The target is the MutS_I domain-containing protein from Desulfonema magnum.

Target sequence: MLLTVPPFPVKLVTRYNELKQEAPDCVLLMQVGAFMQVMNDDARAVSEITGLKLQMFGDADDPVVLGGFPKSGMDKYVGRLVRAGRSVAIAPPG

Starting design, a nanobody numbered sequentially along the chain shown: QVQLQESGGGLVQAGGSLRLSCAASGSISPFNPMGWYRQAPGKQREFVAISWVRQNQYAGSVKGRFTISRDNAKNTVYLQMNSLEPEDTAVYYCNVGELDGDYWGQGTQVTVSA

Modelled complex:
């Protein structure tokens, strides 16, 4: 009777995964408004390199891992990622 | 379509406090970042504070003095501004982020006199 509702934020995660397929070797930063979001393995990588704090949601066996920062911090985060040898892809709104 | 309405701006002496409110007309998910930006005359709009899921983040210039809070049941975000300085004088804008872009309020003027 009770169906498992997909974990929020399904729309955001779906879009992120679509974009990631186009840049699988990059750390993907997806813009949502004036905020940059990073998910899952990319979020973990950014956290390890920069100290970005993460949030986790959904099933304990398969959580969505989220990180984010204001677009105004873009140069700082991208600079650290590039210096650590990572390629970065930036997906603008839309 | 989301419409945003700011309130709580005004004139205050340095050292004083103000509390800004921003109510959204539609249902806003906690996963949509919602926050405050400001623009002083002749300057670019700058980030002030944002509430996103369970995180609050602040610009360095306001950290420790400003506090953002969010009431998801009311689709409202607040900015408590303490220890105001003349440099805080600006129009303060509410913002909500979506995949397709941003929604912005009309702005509320904050003026801090010496």
């Amino acid at each position: 009777m009770l169906l498992t509702v997909p974990p929020f934020p399904v729309k955001l995660v779906t879009r992120y995964n679509e974009l990631k397929q186009e840049a699988p070797d990059c750390v993907l930063l997806m813009q949502v408004g004036a905020f940059m979001q990073v998910m899952n393995d990319d979020a973990r990588a950014v956290s390890e390199i920069t100290g970005l704090k993460l949030q986790m949601f959904g099933d304990a066996d398969d959580p969505v891992v989220l990180g984010g920062f204001p677009k105004s911090g873009m140069d700082k985060y991208v600079g650290r990622l590039v210096r650590a040898g990572r390629s970065v892809a930036i997906a603008p709104p839309g | 379509q989301v419409q945003l309405q700011e309130s709580g701006g005004g004139l205050v002496q340095a050292g004083g406090s103000l509390r800004l409110s921003c109510a959204a007309s539609g249902s806003i998910s906690p996963f949509n970042p919602m926050g405050w930006y400001r623009q002083a005359p002749g300057k670019q709009r700058e980030f002030v504070a944002i509430s996103w899921v369970r995180q609050n983040q602040y610009a360095g210039s306001v950290k420790g003095r400003f506090t953002i809070s969010r009431d998801n049941a009311k689709n409202t975000v607040y900015l408590q501004m303490n220890s105001l300085e003349p440099e805080d004088t600006a129009v303060y804008y509410c913002n909500v982020g979506e995949l397709d872009g941003d929604y912005w309020g009309q702005g509320t003027q904050v003026t801090v006199s010496a």

Nobody has measured binding here: the structures and the effects described below all come from a structure prediction model.

## Trp52 to Met with Arg54 to His

Would you expect Trp52 to Met, together with Arg54 to His, to destabilise the binder–target complex? Yes, the complex is predicted to be heavily destabilised, so the reference, meaning the best design so far, remains the starting design. Both residues sit in CDR2. In the reference, the binder's Trp52 covers the target's Phe35, Gln37, Leu66, Gly67 and Gly68, and Met52 keeps all of these but Gly67. Arg54 hydrogen-bonds through its side chain to the backbone of the target's Met56 and lies against Phe57. His54 gives up both and turns to the side chain of Gln55. Perhaps the smaller, non-aromatic Met and the shorter His both cost something, but the pair cannot tell us how much each one matters.

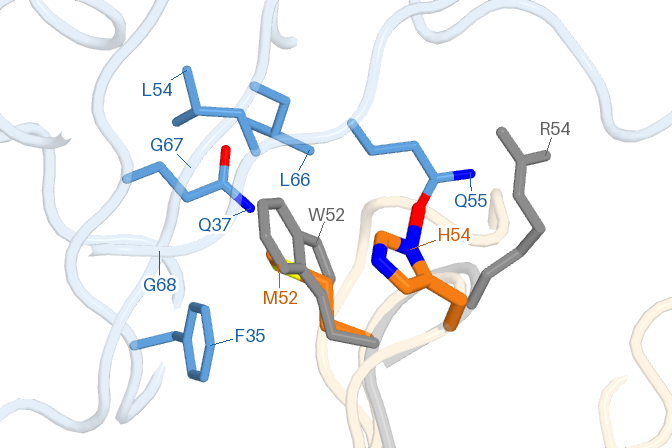
Trp52 to Met and Arg54 to His in the binder, near the target's Phe35, Gln37, Leu54, Gln55, Leu66, Gly67 and Gly68; the old side chains are gray, the new ones orange and the target's residues blue. The close-ups each come from a single predicted structure, whose polar contacts are dashed; some don't hold up in repeat predictions, and the text doesn't count them.

## Ile50 to Leu with Asp102 to Leu

In which direction do Ile50 to Leu in CDR2 and Asp102 to Leu in CDR3, made together, push binding? Sharply downward, by the model's estimate, and the reference stays as it was. Now look at the direct contacts, because they hardly move. Leu50 still rests on the target's Phe35, as Ile50 did, and Leu102 still touches Gly33, as Asp102 did. The losses lie elsewhere: the binder's Tyr37 lets go of the target's Ala34, and Phe47 lets go of Pro70. Glu98 even gains a salt bridge to Lys11. The contacts at the two mutated positions do not explain so large a drop, and the pair does not say which mutation is behind it.

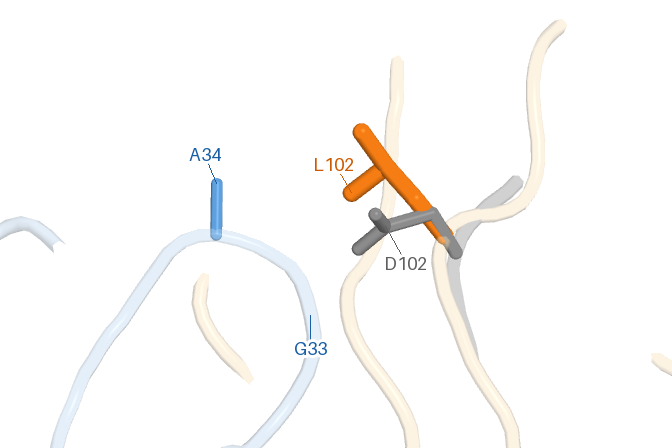
Asp102 to Leu in the binder, beside the target's Gly33 and Ala34.

## Ile50 to Tyr with Gly101 to Pro

Can the variant with Ile50 to Tyr and Gly101 to Pro out-bind the reference? No, it is predicted to fall far short, and it is not adopted. Yet Tyr50 seems to do more than Ile50 did. It keeps the target's Phe35, adds Pro70, and hydrogen-bonds through its side chain to the backbone of Gly68. In CDR3, Gly101 has only a slight touch on the target's Gly33 and Pro93, and Pro101 has no lasting contact at all. So the count of contacts misleads us here. One possible inference is that rigid proline disturbs the loop, but the bulk of Tyr50 could equally be at fault, and this variant cannot separate the two.

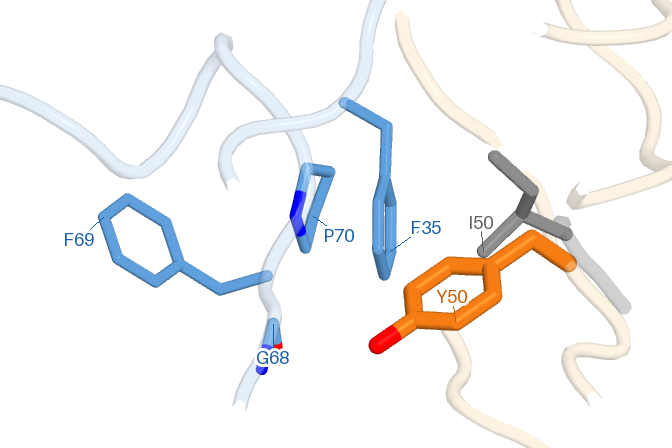
Ile50 to Tyr in the binder, near the target's Phe35, Gly68, Phe69 and Pro70.

## Asp102 to Phe

I'd be very thankful if you could tell me whether the Asp102 to Phe variant loses or gains affinity relative to the reference. It loses affinity, and by a large predicted margin, so Asp102 stays. This time the mutation stands alone, so the loss belongs to it. Asp102, in CDR3, touches the target's Gly33. Phe102 keeps that contact and adds Ala34, while the binder's Glu98 gains a salt bridge to Lys11. Only a contact between the binder's Gln55 and the target's Gln55 disappears. What, then, is wrong with Phe? The contacts do not show it. A fair inference is that a large, greasy ring suits this spot less well than a small, charged side chain.

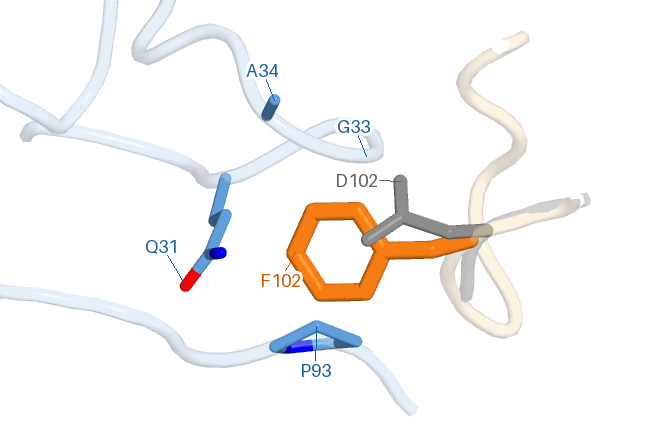
Asp102 to Phe in the binder, near the target's Gln31, Gly33, Ala34 and Pro93.

## Ser29 to Gly with Arg54 to Ser

With respect to the target, would you kindly let me know whether the variant with Ser29 to Gly and Arg54 to Ser is predicted to be an improvement on the reference? No, it is a clear step backward, and the reference is unchanged. Position 29, in CDR1, has no lasting contact with the target before or after. Position 54 is where the contacts change. Arg54 holds the backbone of the target's Met56 with its side chain, bonds to Gln55 through its own backbone, and lies on Phe57. Ser54 keeps only a side-chain hydrogen bond to Gln55. The likely inference is that serine is too short to replace arginine's reach, though the two mutations were not tested apart.

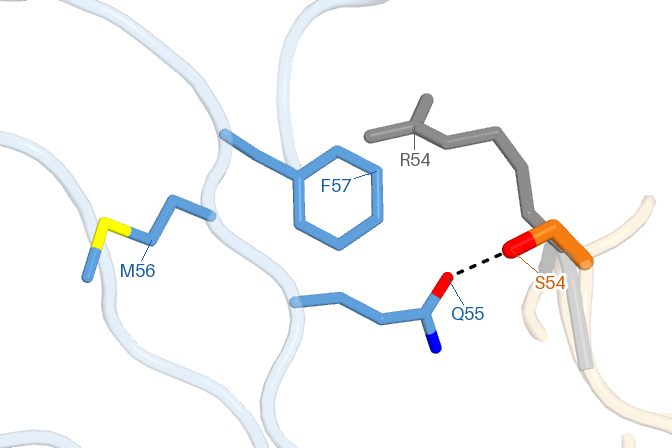
Arg54 to Ser in the binder, near the target's Gln55, Met56 and Phe57.

## Glu98 to Leu

Is Glu98 to Leu deleterious to binding of the target? No, it is predicted to be neutral, and with no gain to show, it is not carried forward. Glu98, in CDR3, pairs backbone to backbone with the target's Gly33. Leu98 loses that hydrogen bond and only grazes Val32 and Gly33. The binder's Phe31 also leaves the target's Phe8. Against this, Trp52 gains a hydrogen bond from its backbone to Gln55. Perhaps the gain offsets the losses. Notice too that the glutamate side chain had no listed contact of its own to lose.

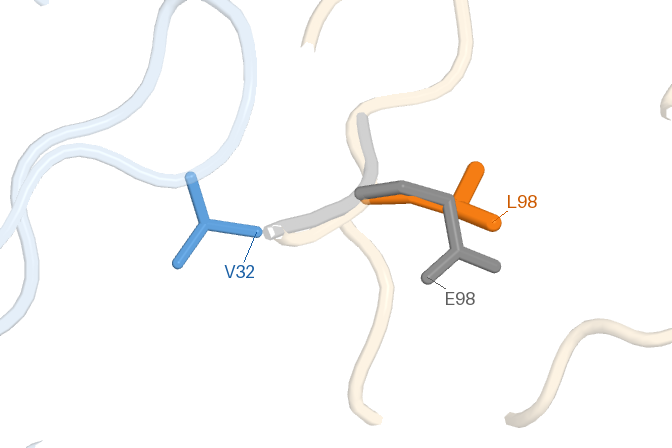
Glu98 to Leu in the binder, beside the target's Val32.

## Glu98 to Asp with Gly101 to Glu

Would you expect Glu98 to Asp, combined with Gly101 to Glu, to destabilise the binder–target complex? No, the complex is predicted to be stabilised, clearly enough that both mutations are carried forward into a new reference. Where does the gain come from? Asp98 gives up the backbone pairing with the target's Gly33 and lies only loosely near Lys11, Val32 and Gly33. Glu101 has no lasting contact, where Gly101 had a slight one. Elsewhere, Trp52 gains a backbone hydrogen bond to Gln55. Direct contacts therefore explain little. An added negative charge in a loop that lies near the target's Lys11 may help, but that is an inference, and the credit stays with the pair.

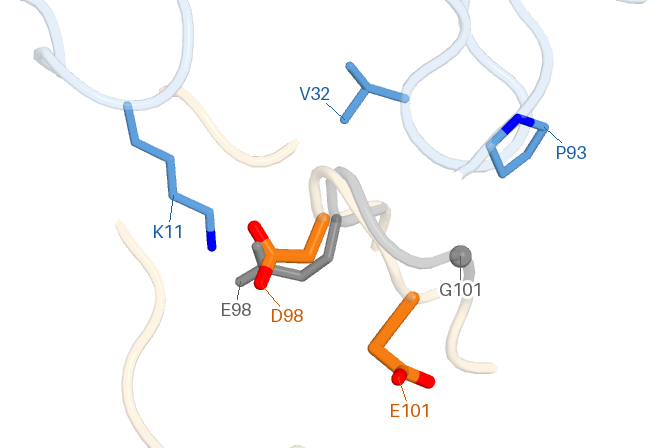
Glu98 to Asp and Gly101 to Glu in the binder, near the target's Lys11, Val32 and Pro93.

## Trp52 to Tyr

In which direction does Trp52 to Tyr push binding? Downward, the model predicts, and plainly so; the reference keeps Trp52. Tyrosine is still aromatic, so what is missing? In the reference, Trp52 spreads over the target's Phe35, Gln37, Leu66, Gly67 and Gly68, and its backbone bonds to Gln55. Tyr52 holds on to Phe35, Gln37 and Leu66 and gains a side-chain hydrogen bond to Gln37, but it loses both glycines and the backbone bond to Gln55. The simplest inference is that the smaller ring covers less of this surface, and that one new hydrogen bond does not make up for it.

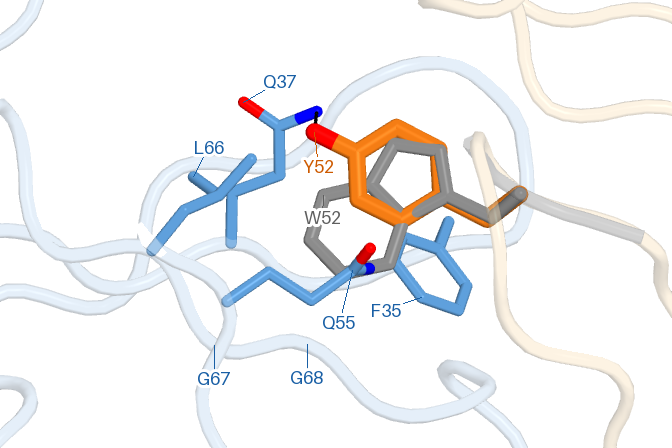
Trp52 to Tyr in the binder, near the target's Phe35, Gln37, Gln55, Leu66, Gly67 and Gly68.

## Pro33 to Asn

Can the Pro33 to Asn variant out-bind the reference? Yes, it is predicted to, by a clear step, and Asn33 joins the new reference. Position 33 lies in CDR1, facing a strand of the target. Pro33 rests on the target's Phe35 and does nothing more. Asn33 keeps that contact and adds a hydrogen bond from its side chain to the backbone of Val32. There is a cost, since the binder's Tyr37 loses its hydrogen bond to the backbone of Ala34. The probable reason for the gain is polarity: asparagine's side chain can hydrogen-bond, and proline's cannot.

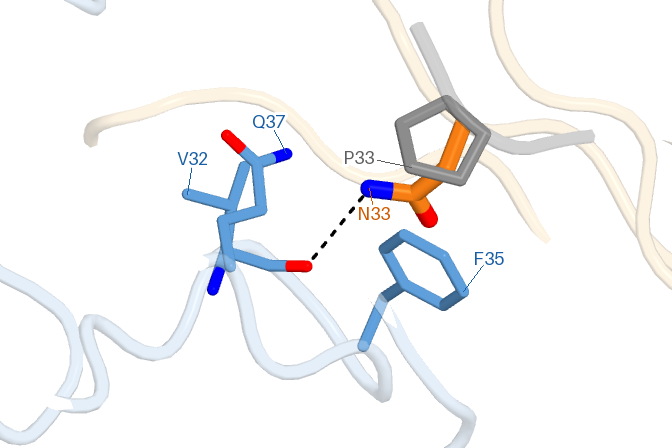
Pro33 to Asn in the binder, near the target's Val32, Phe35 and Gln37.

## Val53 to Leu

I'd be very thankful if you could tell me whether the Val53 to Leu variant loses or gains affinity relative to the reference. It gains affinity, according to the prediction, and clearly, so Leu53 is carried forward. In CDR2, Val53 sits against the target's Gln55 and Phe57. Leu53 keeps both and reaches Pro9 as well. Tyr37 recovers its hydrogen bond to the backbone of Ala34, while the binder's Phe31 no longer touches Phe57. The likely inference is one of size: leucine is a little larger than valine and just as greasy, so it can cover more of a greasy patch.

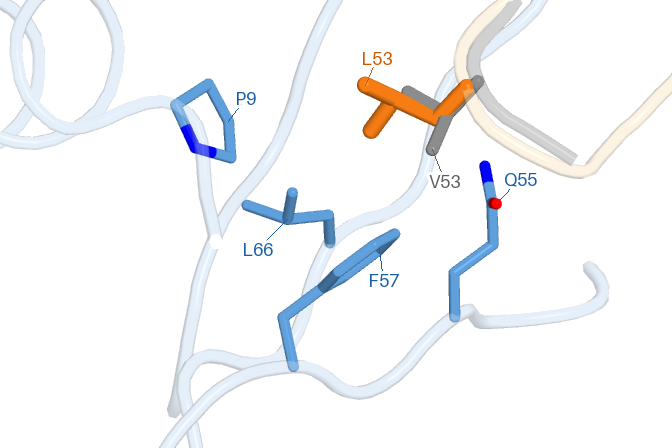
Val53 to Leu in the binder, near the target's Pro9, Gln55, Phe57 and Leu66.

## Phe31 to Val

With respect to the target, would you kindly let me know whether the Phe31 to Val variant is predicted to be an improvement on the reference? No, it is roughly equal, and Phe31 stays. The CDR1 side chain shrinks and loses its ring, yet it finds other partners. Phe31 lies on the target's Phe8 and Pro9; Val31 keeps Pro9 and exchanges Phe8 for Pro7 and Leu12. Nearby, the binder's Pro30 meets Pro7 and Arg54 meets Pro6. It may be that this greasy loop of the target accepts more than one greasy side chain.

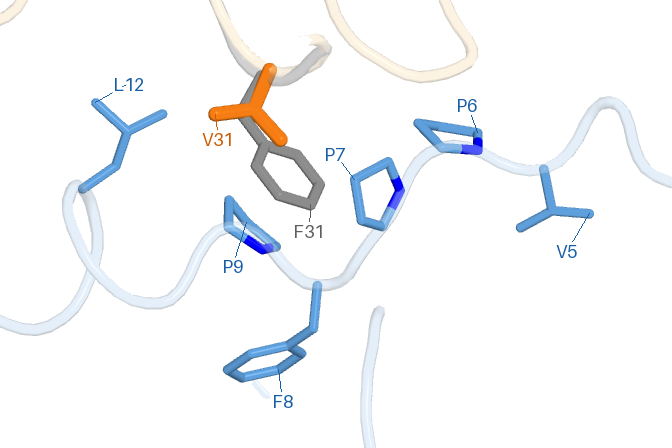
Phe31 to Val in the binder, near the target's Val5, Pro6, Pro7, Phe8, Pro9 and Leu12.

## Leu53 to Asp

Is Leu53 to Asp deleterious to binding of the target? Yes, it is predicted to be severely deleterious, and Leu53 is kept. Leu53 touches the target's Pro9, Gln55 and Phe57, and Asp53 retains only Phe57. Other contacts do appear: Phe31 reaches Pro7, Arg54 bonds to Gln55, and Asp98 forms a salt bridge with Lys11. Why don't they rescue the variant? Presumably because a charged side chain is a poor partner for proline and phenylalanine, and gains elsewhere do not repay that loss.

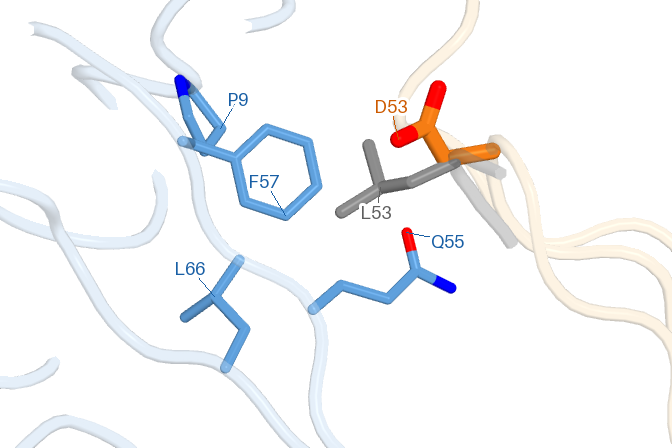
Leu53 to Asp in the binder, near the target's Pro9, Gln55, Phe57 and Leu66.

## Gly97 to Met

Would you expect Gly97 to Met to destabilise the binder–target complex? Yes, the complex is predicted to be strongly destabilised, and the reference keeps its glycine. Gly97, at the start of CDR3, makes only light contact with the target's Val32 and Gly33. For Met97 the model offers no placement we can rely on, so there are no new contacts to interpret. What can we still infer? Glycine has no side chain and methionine has a long one, so there may simply be no room for it here.

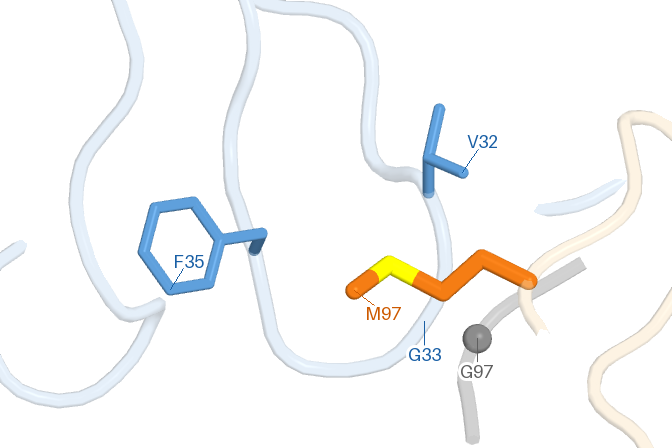
Gly97 to Met in the binder, near the target's Val32, Gly33 and Phe35.

## Arg54 to Ser with Asp98 to Asn

In which direction do Arg54 to Ser and Asp98 to Asn, made together, push binding? Downward, in the model's view, by a clear amount, so neither is adopted. Ser54 keeps the backbone hydrogen bond to the target's Gln55 and adds one from its side chain to the same residue. It loses arginine's bond to the backbone of Met56 and its contact with Phe57. Asn98 grazes Val32 and Gly33 just as Asp98 did, but without the negative charge. The lost reach of arginine is a reasonable suspect, though the missing charge at 98 may contribute too.

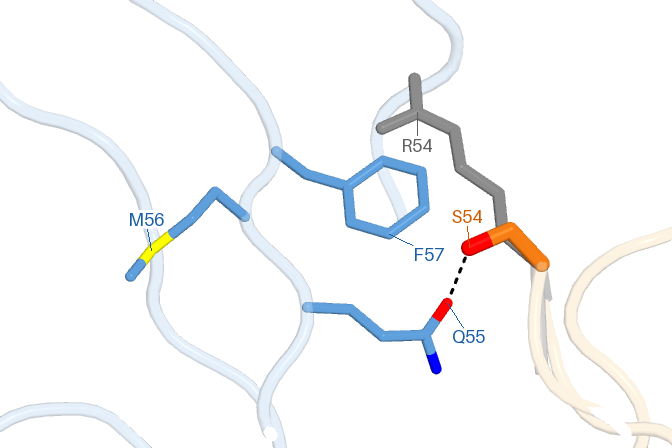
Arg54 to Ser in the binder, near the target's Gln55, Met56 and Phe57.

## Ile50 to Val

Can the Ile50 to Val variant out-bind the reference? No, it is predicted to tie, and Ile50 remains. Both side chains rest on the target's Phe35. Around them, Trp52 picks up Gly68 and the binder's Asp100 forms a salt bridge with Arg15, yet the prediction hardly moves. The two residues are close in size and equally greasy, which probably explains why the exchange matters so little.

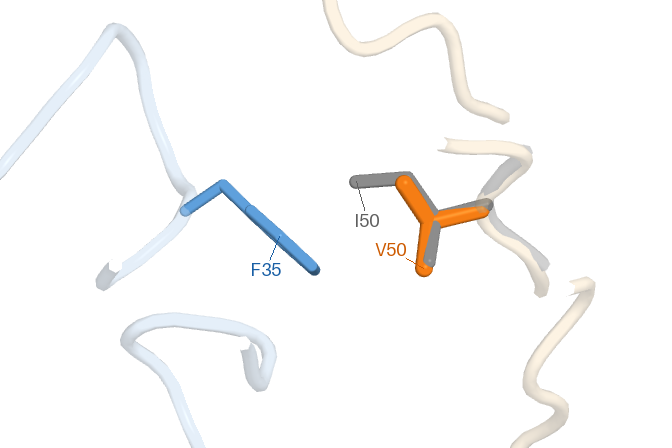
Ile50 to Val in the binder, beside the target's Phe35.

## Asn33 to Phe

I'd be very thankful if you could tell me whether the Asn33 to Phe variant loses or gains affinity relative to the reference. It loses affinity, and the predicted loss is large, so Asn33 stays. Phe33 lies against the target's Val32, but the hydrogen bond to that residue's backbone is gone, and so is the contact with Phe35. The disturbance spreads: Phe31 leaves Phe8 and Pro9, and Tyr37 loses its bond to the backbone of Ala34. A likely inference is that the ring is too bulky here and cannot replace asparagine's hydrogen bond.

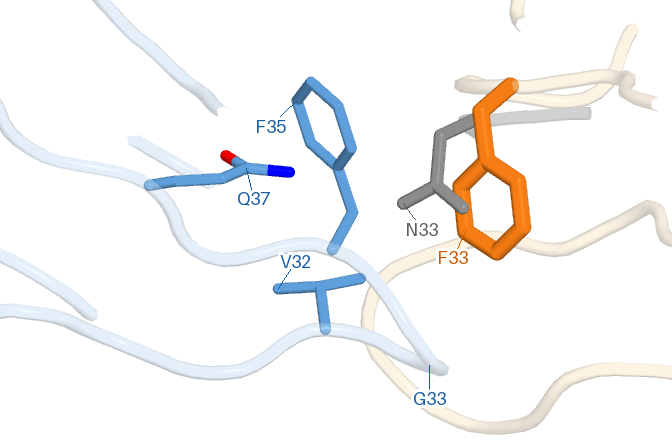
Asn33 to Phe in the binder, near the target's Val32, Gly33, Phe35 and Gln37.

## Leu53 to Tyr

With respect to the target, would you kindly let me know whether the Leu53 to Tyr variant is predicted to be an improvement on the reference? No, it is a clear step backward, and Leu53 holds its place. Tyr53 still touches the target's Gln55 and Phe57, but it exchanges Pro9 for Pro6. Phe31 gains Phe57 and Leu66, and Trp52 gains Gly68. The notable loss is next door, where Arg54 drops both its hydrogen bond to the backbone of Met56 and its contact with Phe57. Perhaps the larger tyrosine crowds arginine out.

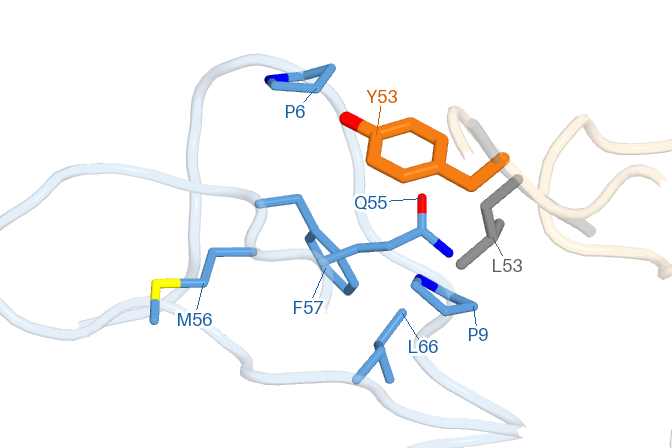
Leu53 to Tyr in the binder, near the target's Pro6, Pro9, Gln55, Met56, Phe57 and Leu66.

## The overall best

Which design comes out ahead? It is the starting nanobody with Pro33 to Asn, Val53 to Leu, Glu98 to Asp and Gly101 to Glu, and it is predicted to bind far better than the start.

Best design: QVQLQESGGGLVQAGGSLRLSCAASGSISPFNNMGWYRQAPGKQREFVAISWLRQNQYAGSVKGRFTISRDNAKNTVYLQMNSLEPEDTAVYYCNVGDLDEDYWGQGTQVTVSA

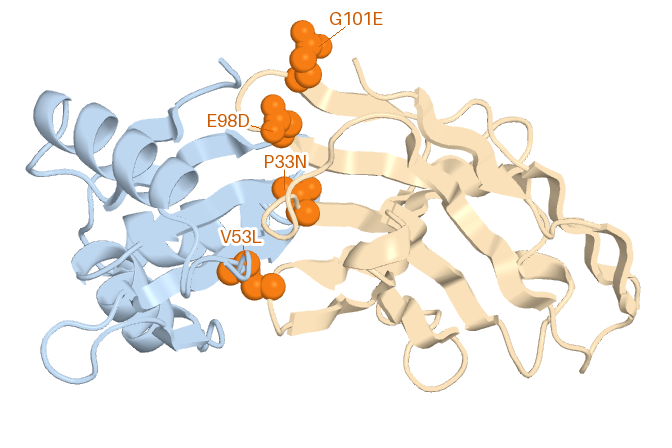
The whole final complex, with the target in pale blue, the binder in pale orange, and the side chains that differ from the start as orange spheres.

## What this target wants from a binder

What do the predictions favor? In CDR2, a broad aromatic at 52, where Trp is preferred to Tyr over the target's Phe35, Gln37 and Leu66. Beside it, 53 wants a mid-sized greasy side chain: Leu does better than Val, Tyr does worse, and Asp does much worse. Position 50 takes Ile or Val equally against Phe35; Leu and Tyr appeared only in losing pairs. Arg54 looks worth keeping for Met56 and Phe57, since every variant without it fell back, though each carried a second mutation.

In CDR1, position 33 favors a small polar side chain that can reach the backbone of Val32, and Phe is best avoided. Position 31 accepts Phe or Val against the proline-rich loop.

In CDR3, keep Gly97 and keep Asp102, because Met at the first and Phe at the second are each predicted to be very costly. Position 98 is tolerant, as Glu and Leu tie there. Asp98 with Glu101 helps as a pair, with the credit unresolved.

And the broader lesson? New contacts alone do not promise a better design. Several variants gain a salt bridge or a hydrogen bond and are still predicted to bind worse.